Client: A glutamate juts from a helix on my target, a MoaD/ThiS family protein from Caldinitratiruptor microaerophilus. What suits the surface around it?

The target is: MVIRLHGDLARAAGEHTARLSLESPLTVREVVTVLRGLYPGLGVGLDGRAGRVVVLRNRLPCLLDDPVTDGDLLDLIPEEP

My starting nanobody is: QVQLVESGGGLVQAGGSLRLSCAASGFTENIFYMAWYRQAPGKEREWVAAIFFRVSRIKYADSVKGRFTISRDNAKNTVYLQMNSLKPEDTAVYYCYVQAYDDYWGQGTQVTVSA

Folding the sequences together gives this model.
Amino acid sequence: MVIRLHGDLARAAGEHTARLSLESPLTVREVVTVLRGLYPGLGVGLDGRAGRVVVLRNRLPCLLDDPVTDGDLLDLIPEEP
Amino acid sequence: QVQLVESGGGLVQAGGSLRLSCAASGFTENIFYMAWYRQAPGKEREWVAAIFFRVSRIKYADSVKGRFTISRDNAKNTVYLQMNSLKPEDTAVYYCYVQAYDDYWGQGTQVTVSA
């Protein structure tokens, strides 16, 4: 799957695009958990804290518990505080 | 009961090698990744390397790239850190970290690299 990191997320990660090969089914929430481990300085939250992000799945709004597949495109977009 | 058992720390001369192990047991939930962190006296704990269980990825801090290798044994939930070409600045307490639903830290193992 492909994850695009927008704005300050790209700076914090050191790249604009992450590519992942899924070994097991994941949700959007679980992908964000993986990204925090891949980019320790990323400091993102999905729950309205500082560093909150909006996630698009295939360019559409999605739910955190929505399933993802290897063919999916995610966009992580930082929300303004 | 969740347990993290770290081993393999010790004293080694500069240029030497050590292999750290972390065995994770008692997990009833899926492990997303395991990682090593280290903390030198008077410094903040820093990330060293991570190996992922749910995706095919391994990542290293720039300071250890090409010298350290992280690997895992999927059958045992065990992660290894092979540390080669050790330098005095690698001296630290090395901590095992597990990210599942919750996060878990090991007790740490001391690595000391003498000049």
């Amino acid at each position: 799957m492909v994850i695009r990191l927008h704005g300050d997320l790209a700076r914090a990660a050191g790249e604009h695009t992450a590519r992942l090969s899924l070994e097991s089914p994941l949700t959007v929430r679980e992908v964000v958990t993986v990204l925090r481990g891949l980019y320790p300085g990323l400091g993102v939250g999905l729950d309205g804290r500082a560093g909150r992000v909006v996630v698009l799945r295939n360019r559409l709004p999605c739910l955190l518990d929505d399933p993802v597949t290897d063919g999916d495109l995610l966009d992580l977009i930082p929300e303004e505080p | 009961q969740v347990q993290l058992v770290e081993s393999g720390g010790g004293l080694v001369q500069a240029g030497g090698s050590l292999r750290l192990s972390c065995a994770a047991s008692g997990f009833t939930e899926n492990i997303f990744y395991m990682a090593w962190y280290r903390q030198a006296p008077g410094k903040e704990r820093e990330w060293v390397a991570a190996i992922f269980f749910r995706v095919s990825r391994i990542k290293y801090a720039d300071s250890v790239k090409g010298r350290f290798t992280i690997s895992r044994d999927n059958a045992k939930n065990t992660v290894y850190l092979q540390m080669n070409s050790l330098k005095p600045e690698d001296t630290a307490v090395y901590y095992c970290y597990v990210q599942a639903y919750d996060d878990y830290w090991g007790q740490g193992t001391q690595v000391t690299v003498s000049a």

Consultant: Every structure and binding verdict here is a prediction from a modeled interface, with nothing measured. Numbering is sequential along each chain, without an antibody scheme. Changes are in the binder, and the residues they touch are the target's. Each variant is made from, and compared with, the best design so far, the incumbent.

Client: What about p.Tyr33Lys + p.Ser56Glu?

Consultant: In CDR1, Tyr33 rests on target Gly37; in CDR2, Ser56 hydrogen-bonds to Glu23 and, backbone to backbone, to Ser21. The variant ranks higher and becomes the incumbent. Lys33 adds a hydrogen bond to the Gly37 backbone, which may offset placing Glu56 near the like-charged Glu23.

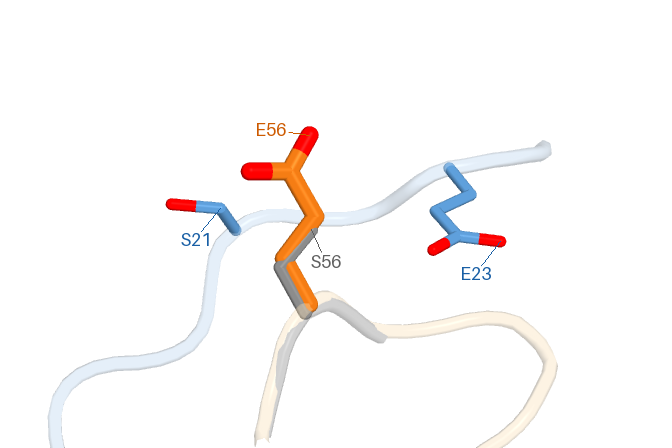
Here p.Ser56Glu appears beside target Ser21 and Glu23, with the old side chain gray, the new orange and target residues blue. Each close-up shows one of several predicted models, with close polar atoms joined by dashes; a bond that most other predictions lack is treated as absent in the text.

Client: And p.Arg54Trp?

Consultant: Arg54 in CDR2 bonds to the Glu23 and Pro25 backbones and to Ser24, leans on Leu26, and forms a salt bridge with that helix glutamate, Glu30. Tryptophan scores far below it. No reliable binding arrangement emerges, possibly because the broad ring cannot fit between the target's loop and helix.

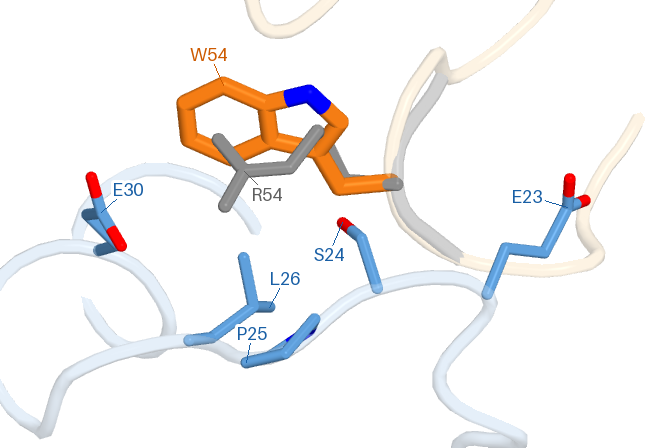
The p.Arg54Trp change with target Glu23, Ser24, Pro25, Leu26 and Glu30.

Client: How does p.Asn30Lys + p.Arg57Asp + p.Tyr101Asp fare?

Consultant: Asn30 in CDR1 hydrogen-bonds to target Glu30. Arg57 in CDR2 touches Leu38 and bonds to the Arg19 backbone, while Tyr101 in CDR3 meets Arg29 and Arg36. The combination ranks lower. Lys30 pairs with Glu30, but Arg54 stops doing so. Asp57 keeps only Leu38 and Asp101 has no lasting partner, losses that plausibly outweigh the new pairing.

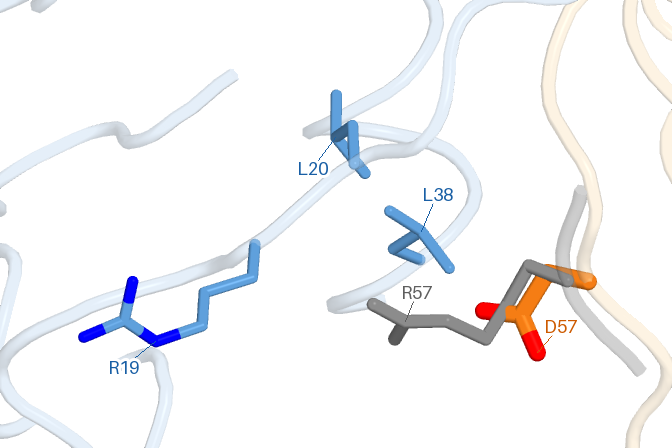
Target Arg19, Leu20 and Leu38 around p.Arg57Asp.

Client: Suppose we take p.Asn30Arg + p.Glu56Arg + p.Arg57Ile.

Consultant: Asn30 and Arg57 have those same partners, and Glu56 lies against Ser21 and Glu23. This variant outperforms the incumbent in silico and replaces it. Arg30 takes over the Glu30 salt bridge from Arg54, Arg56 removes the like-charge pairing with Glu23, and Ile57 offers Leu38 a nonpolar neighbor. Any of these could contribute.

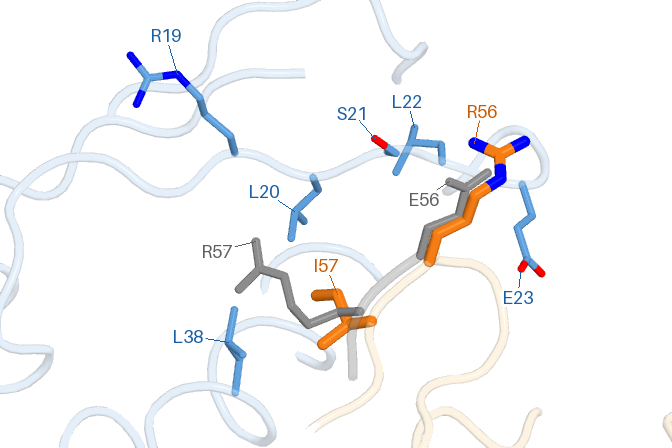
The p.Glu56Arg and p.Arg57Ile changes near target Arg19 through Glu23 and Leu38.

Client: What of p.Phe32Tyr + p.Phe52Val + p.Gln99Arg?

Consultant: All face the target helix: Phe32 in CDR1 covers Glu30, Thr33 and Val34, Phe52 in CDR2 covers Val34, Gly37 and Leu38, and Gln99 in CDR3 bonds to the Thr33 backbone. The calculation strongly disfavors the set, and the complex becomes uncertain. Adding polarity and shrinking a ring may spoil the nonpolar fit.

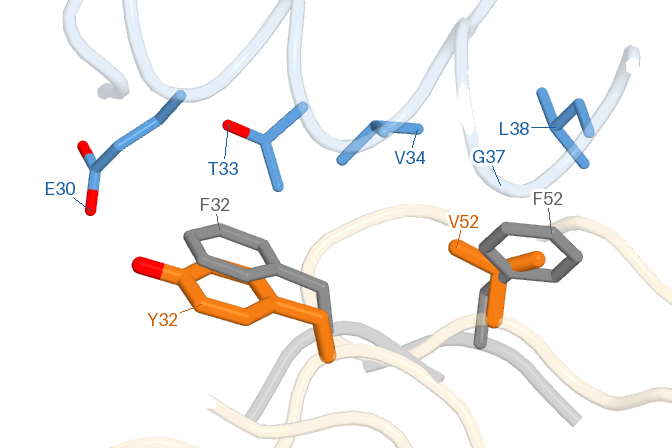
Target Glu30, Thr33, Val34, Gly37 and Leu38 beside p.Phe32Tyr and p.Phe52Val.

Client: And p.Arg30Leu + p.Val55Glu + p.Arg56Glu?

Consultant: Arg30 pairs with target Glu30, Val55 in CDR2 nestles against Leu20 and Val34, and Arg56 meets Ser21 and Glu23. These changes are predicted to be severely damaging, leaving no trustworthy placement. They probably sacrifice a salt bridge while putting acids against both a nonpolar patch and another acid.

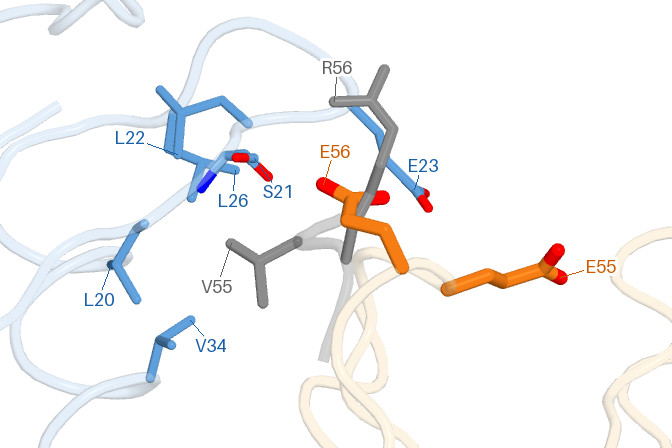
The p.Val55Glu and p.Arg56Glu changes, overlaid on the earlier design's pose, with target Leu20 through Glu23, Leu26 and Val34.

Client: Consider p.Phe32Leu + p.Arg56Lys + p.Tyr101Asp.

Consultant: Phe32 spans Glu30, Thr33 and Val34, Arg56 lies along Ser21 and Glu23, and Tyr101 grazes Arg36. The variant ranks much lower. Lys56 keeps its neighbors, but Leu32 reaches only Thr33, Asp101 sits idle, and Gln99 loses its hydrogen bond. The hold on the helix seems to loosen, with no single change clearly responsible.

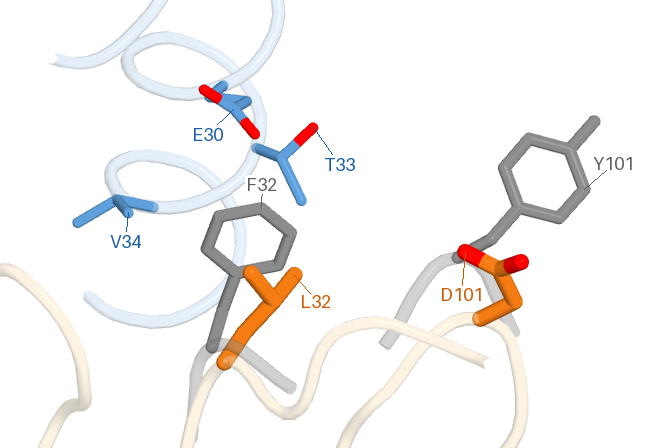
The p.Phe32Leu and p.Tyr101Asp changes with target Glu30, Thr33 and Val34.

Client: Where does p.Lys33Glu + p.Arg54Pro land?

Consultant: Lys33 bonds to the Gly37 backbone, while Arg54 rests on Leu26 and shares a backbone bond with Glu23. The pair scores below the incumbent. Pro54 preserves both contacts and adds Val34, but Glu33 only skims Gly37, and binder Phe32 and Phe52 leave Val34. With other bonds both gained and lost, the cause is unclear.

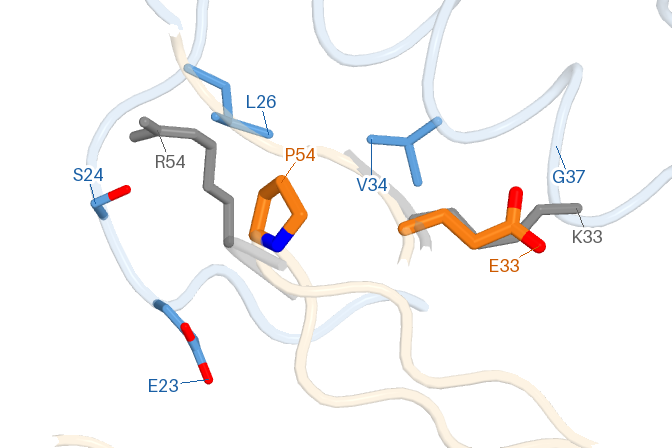
Target Glu23, Ser24, Leu26, Val34 and Gly37 around p.Arg54Pro and p.Lys33Glu.

Client: And p.Phe32Leu + p.Phe53Pro + p.Arg54Pro?

Consultant: Phe32 covers Glu30, Thr33 and Val34, Phe53 in CDR2 has no regular partner, and Arg54 holds Glu23 and Leu26. The calculation favors this variant, which becomes the incumbent. Leu32 and Pro54 retain those contacts, and Pro53 brushes Glu23. Binder Arg30 now also reaches Pro25 and Leu26, and Arg56 trades its Ser21 bond for a Glu23 salt bridge. Adjacent prolines may stiffen CDR2 in a useful shape.

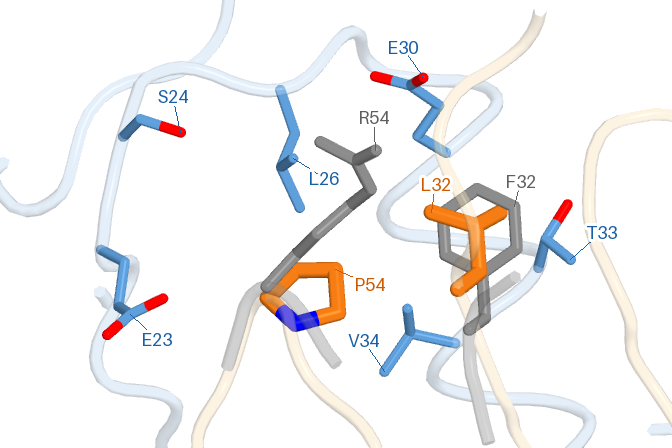
The p.Arg54Pro and p.Phe32Leu changes with target Glu23, Ser24, Leu26, Glu30, Thr33 and Val34.

Client: What does p.Pro54Lys do alone?

Consultant: Pro54 sits on Leu26 and bonds through its backbone to Glu23. Lysine underperforms in silico. It keeps both contacts, though framework Lys59 loses its bond to the target's Leu38 backbone. That suggests proline contributes through loop shape.

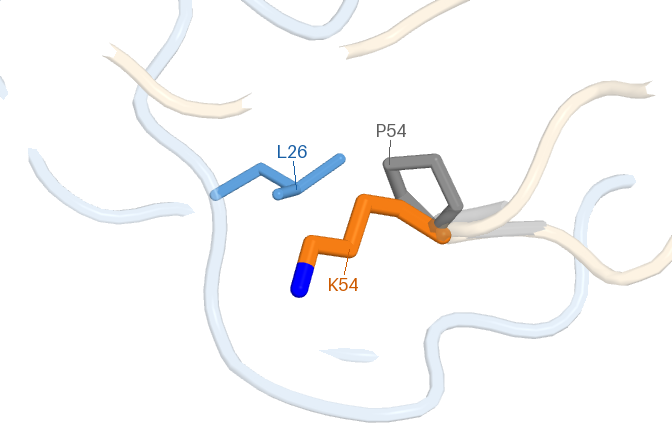
The p.Pro54Lys change beside target Leu26.

Client: How about p.Leu32Phe + p.Tyr101Asp?

Consultant: Leu32 touches Glu30, Thr33 and Val34, and Tyr101 leans on Arg29. Together the changes rank lower. Phe32 has the same partners, but Asp101 abandons Arg29 and Gln99 slips off target Thr33. An acid might seem suited to an arginine, yet the tyrosine's reach may matter more.

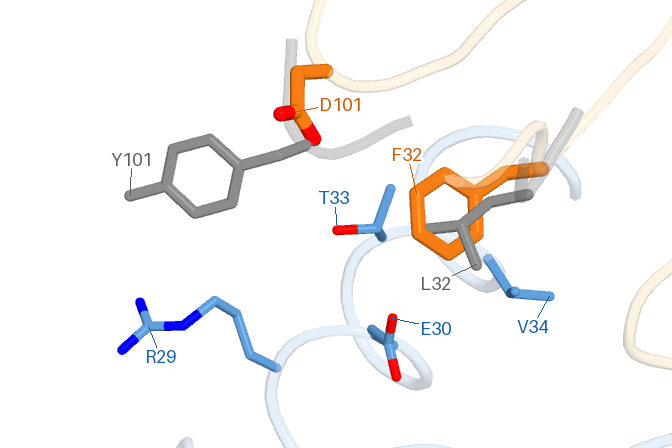
Target Arg29, Glu30, Thr33 and Val34 around p.Leu32Phe and p.Tyr101Asp.

Client: And p.Leu32Pro + p.Gln99Arg + p.Tyr101Arg?

Consultant: Leu32 and Gln99 share target Thr33, with Leu32 also on Glu30 and Val34, and Tyr101 on Arg29. This variant scores far below the incumbent and has no dependable docking. Proline could distort CDR1, and the added positive charges could repel the helix's arginines.

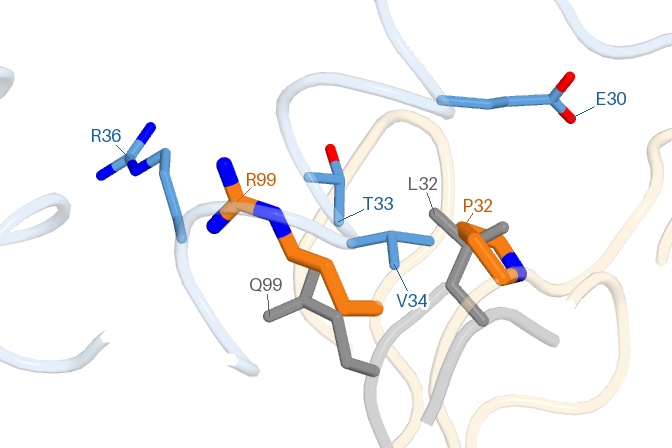
The p.Leu32Pro and p.Gln99Arg changes with target Glu30, Thr33, Val34 and Arg36.

Client: What happens with p.Ala100His?

Consultant: Ala100 in CDR3 only grazes target Thr33. Histidine is disfavored by the calculation. It makes no better contact, and neighboring Gln99 loses Thr33, so the extra bulk may nudge the loop away.

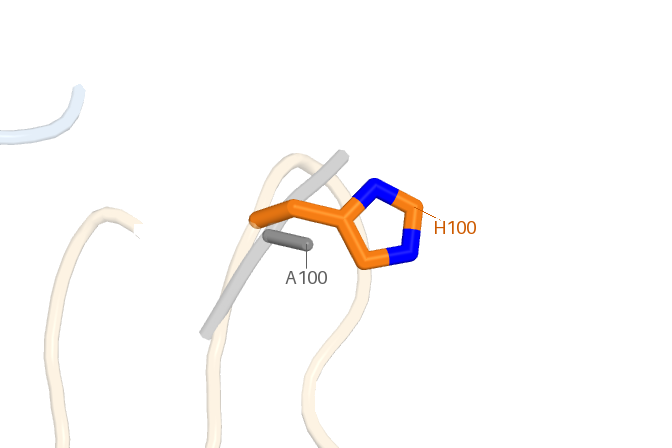
The p.Ala100His change, with no target residue close enough to draw.

Client: Take p.Arg30Tyr + p.Ala100Asn + p.Tyr101Thr.

Consultant: Arg30 pairs with target Glu30, bonds to the Pro25 backbone and lies on Leu26. Ala100 skims Thr33, and Tyr101 touches Arg29. The variant underperforms badly in silico. Tyr30 finds only Ser24, Asn100 adds nothing, and Thr101 loses contact, so two anchors appear to go at once.

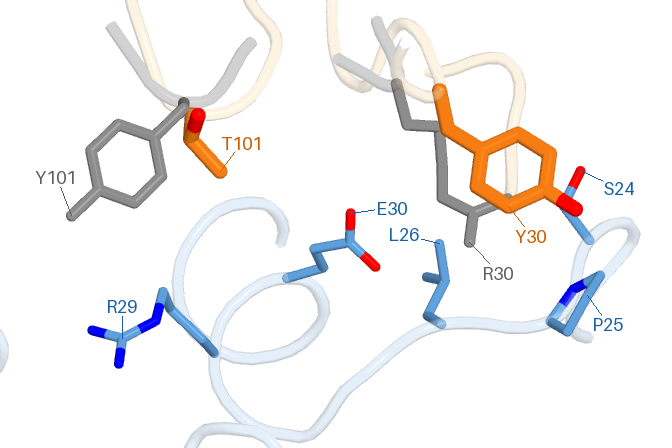
Target Ser24, Pro25, Leu26, Arg29 and Glu30 near p.Arg30Tyr and p.Tyr101Thr.

Client: And p.Arg30Ser + p.Leu32Phe + p.Pro53Phe?

Consultant: Arg30 links Pro25, Leu26 and Glu30, Leu32 lies along the helix, and Pro53 brushes Glu23. The set ranks far lower, and its position on the target is unresolved. Serine cannot form the salt bridge, and losing the proline may relax CDR2.

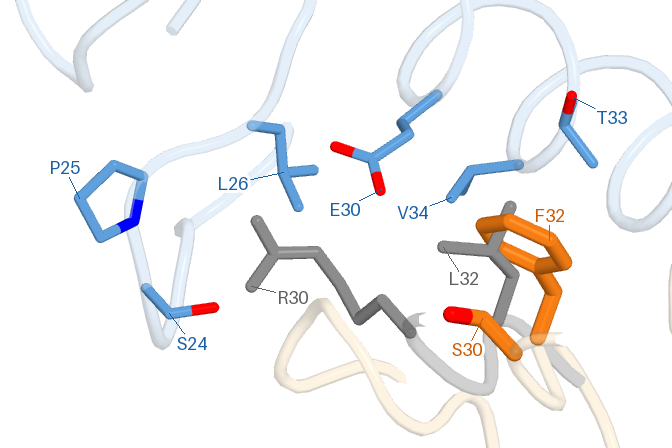
The p.Leu32Phe and p.Arg30Ser changes with target Ser24 through Leu26, Glu30, Thr33 and Val34.

Client: What about p.Lys33Glu by itself?

Consultant: In this incumbent, Lys33 makes only glancing contact with Gly37. The change is predicted to be advantageous and is carried forward. Glu33 touches just as lightly, so the contacts do not explain the gain. Earlier, alongside p.Arg54Pro, it replaced a lysine that still had a hydrogen bond to lose.

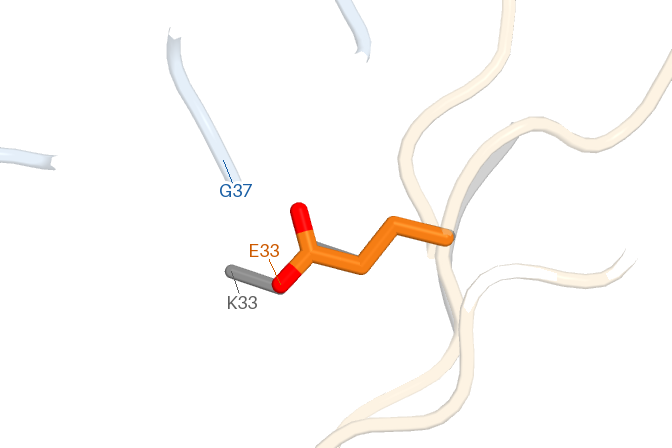
The p.Lys33Glu change beside target Gly37.

Client: How does p.Phe52Pro + p.Pro54Asp + p.Ile57Tyr compare?

Consultant: Phe52 covers Gly37 and Leu38, Pro54 holds Glu23 and Leu26, and Ile57 meets Leu38. The calculation heavily disfavors this variant. Pro52 shifts from Gly37 to Val34, Asp54 bonds to Ser24, and Tyr57 adds Leu20. However, binder Arg30 leaves Leu26, Leu32 leaves Val34, and Lys59 loses its bond. A reshaped CDR2 may cost more than its new contacts return.

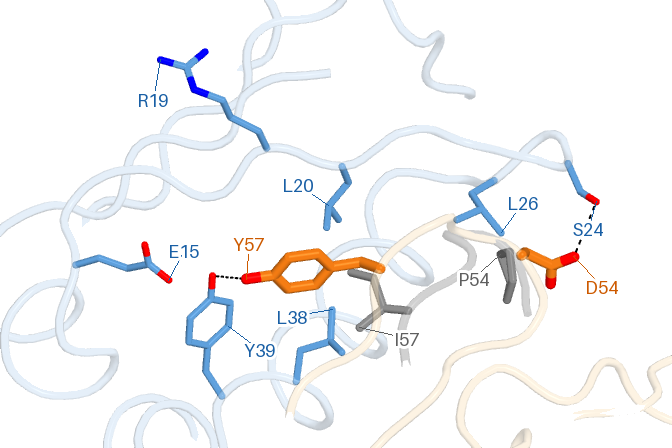
The p.Pro54Asp and p.Ile57Tyr changes with target Glu15, Arg19, Leu20, Ser24, Leu26, Leu38 and Tyr39.

Client: And p.Arg30Gly + p.Leu32Phe + p.Pro54Arg?

Consultant: Arg30 holds Pro25, Leu26 and Glu30, Leu32 spans Glu30, Thr33 and Val34, and Pro54 meets Glu23 and Leu26. The result scores far below the incumbent. Phe32 and Arg54 keep those partners, but Gly30 has none and Tyr101 leaves Arg29. Arg54 does not recover its old Glu30 salt bridge, so the unpaired glutamate is a likely cost.

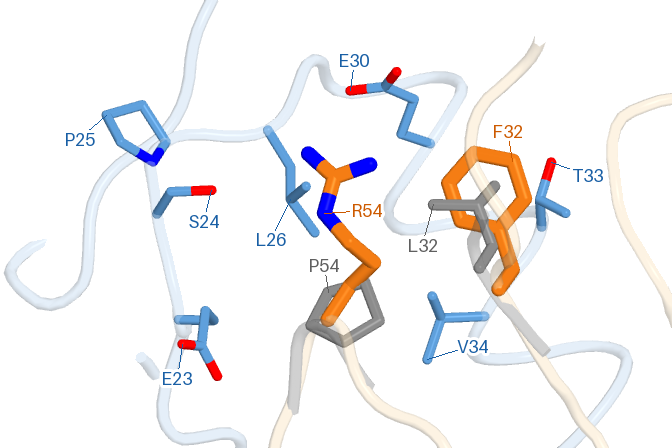
Target Glu23 through Leu26, Glu30, Thr33 and Val34 around p.Pro54Arg and p.Leu32Phe.

Client: What of p.Arg30Asn + p.Leu32Phe + p.Arg56Ser?

Consultant: Arg30 and Arg56 form salt bridges with target Glu30 and Glu23 respectively, and Leu32 lies on the helix. This variant ranks lower. Asn30 only skims Leu26 and Glu30, Ser56 hydrogen-bonds to Glu23, Phe32 keeps the helix contacts, and Tyr101 leaves Arg29. Neutral side chains seem to be poorer partners for these acids.

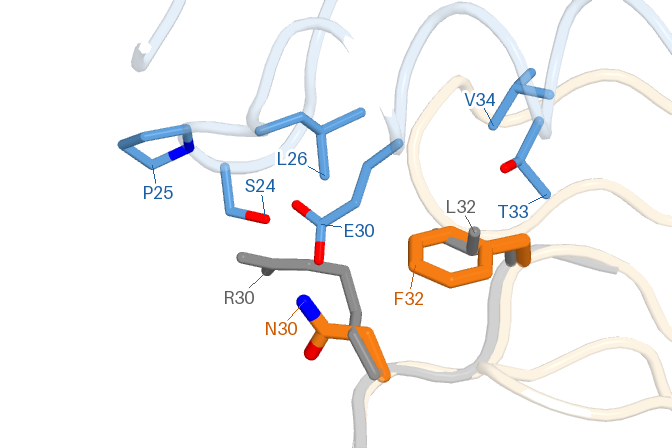
The p.Leu32Phe and p.Arg30Asn changes with target Ser24 through Leu26, Glu30, Thr33 and Val34.

Client: Which design comes out best overall?

Consultant: The incumbent that gained p.Lys33Glu ranks far higher than the start, with a confidently predicted interface. Its net changes are p.Asn30Arg + p.Phe32Leu + p.Tyr33Glu + p.Phe53Pro + p.Arg54Pro + p.Ser56Arg + p.Arg57Ile.

Its sequence is: QVQLVESGGGLVQAGGSLRLSCAASGFTERILEMAWYRQAPGKEREWVAAIFPPVRIIKYADSVKGRFTISRDNAKNTVYLQMNSLKPEDTAVYYCYVQAYDDYWGQGTQVTVSA

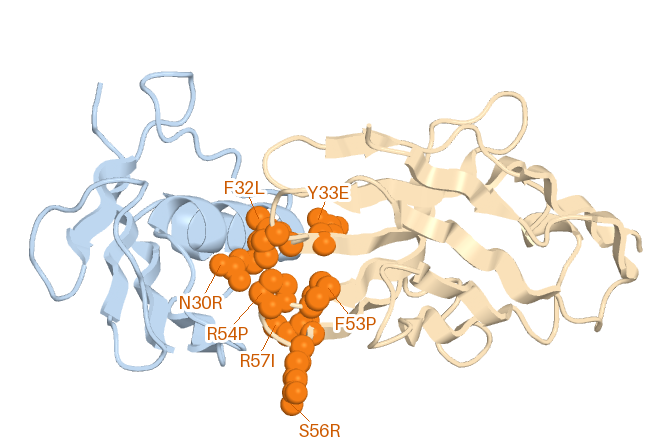
The whole final complex, target pale blue and binder pale orange, with side chains that differ from the start as orange spheres.

Client: So what does this target want from a binder?

Consultant: The predictions favor long, positive side chains facing its two glutamates: binder Arg30 for Glu30 and Arg56 for Glu23. They favor nonpolar cover nearby, with binder Leu32 on Thr33 and Val34, Val55 on Leu20 and Val34, and Phe52 and Ile57 on Leu38. Binder Pro54, beside Pro53, suits Leu26 while keeping a backbone bond to Glu23. At the edges, binder Lys59 bonds to the Leu38 backbone, Gln99 rests on Thr33 and Tyr101 on Arg29. Binder Glu33 is preferred to lysine in this setting, for no evident reason.

The predictions argue against tryptophan or lysine at binder position 54 and histidine at 100. On evidence only from combined changes, they also discourage removing Arg30, shrinking Phe52 or Tyr101, putting an acid at 55, or placing arginine at 99.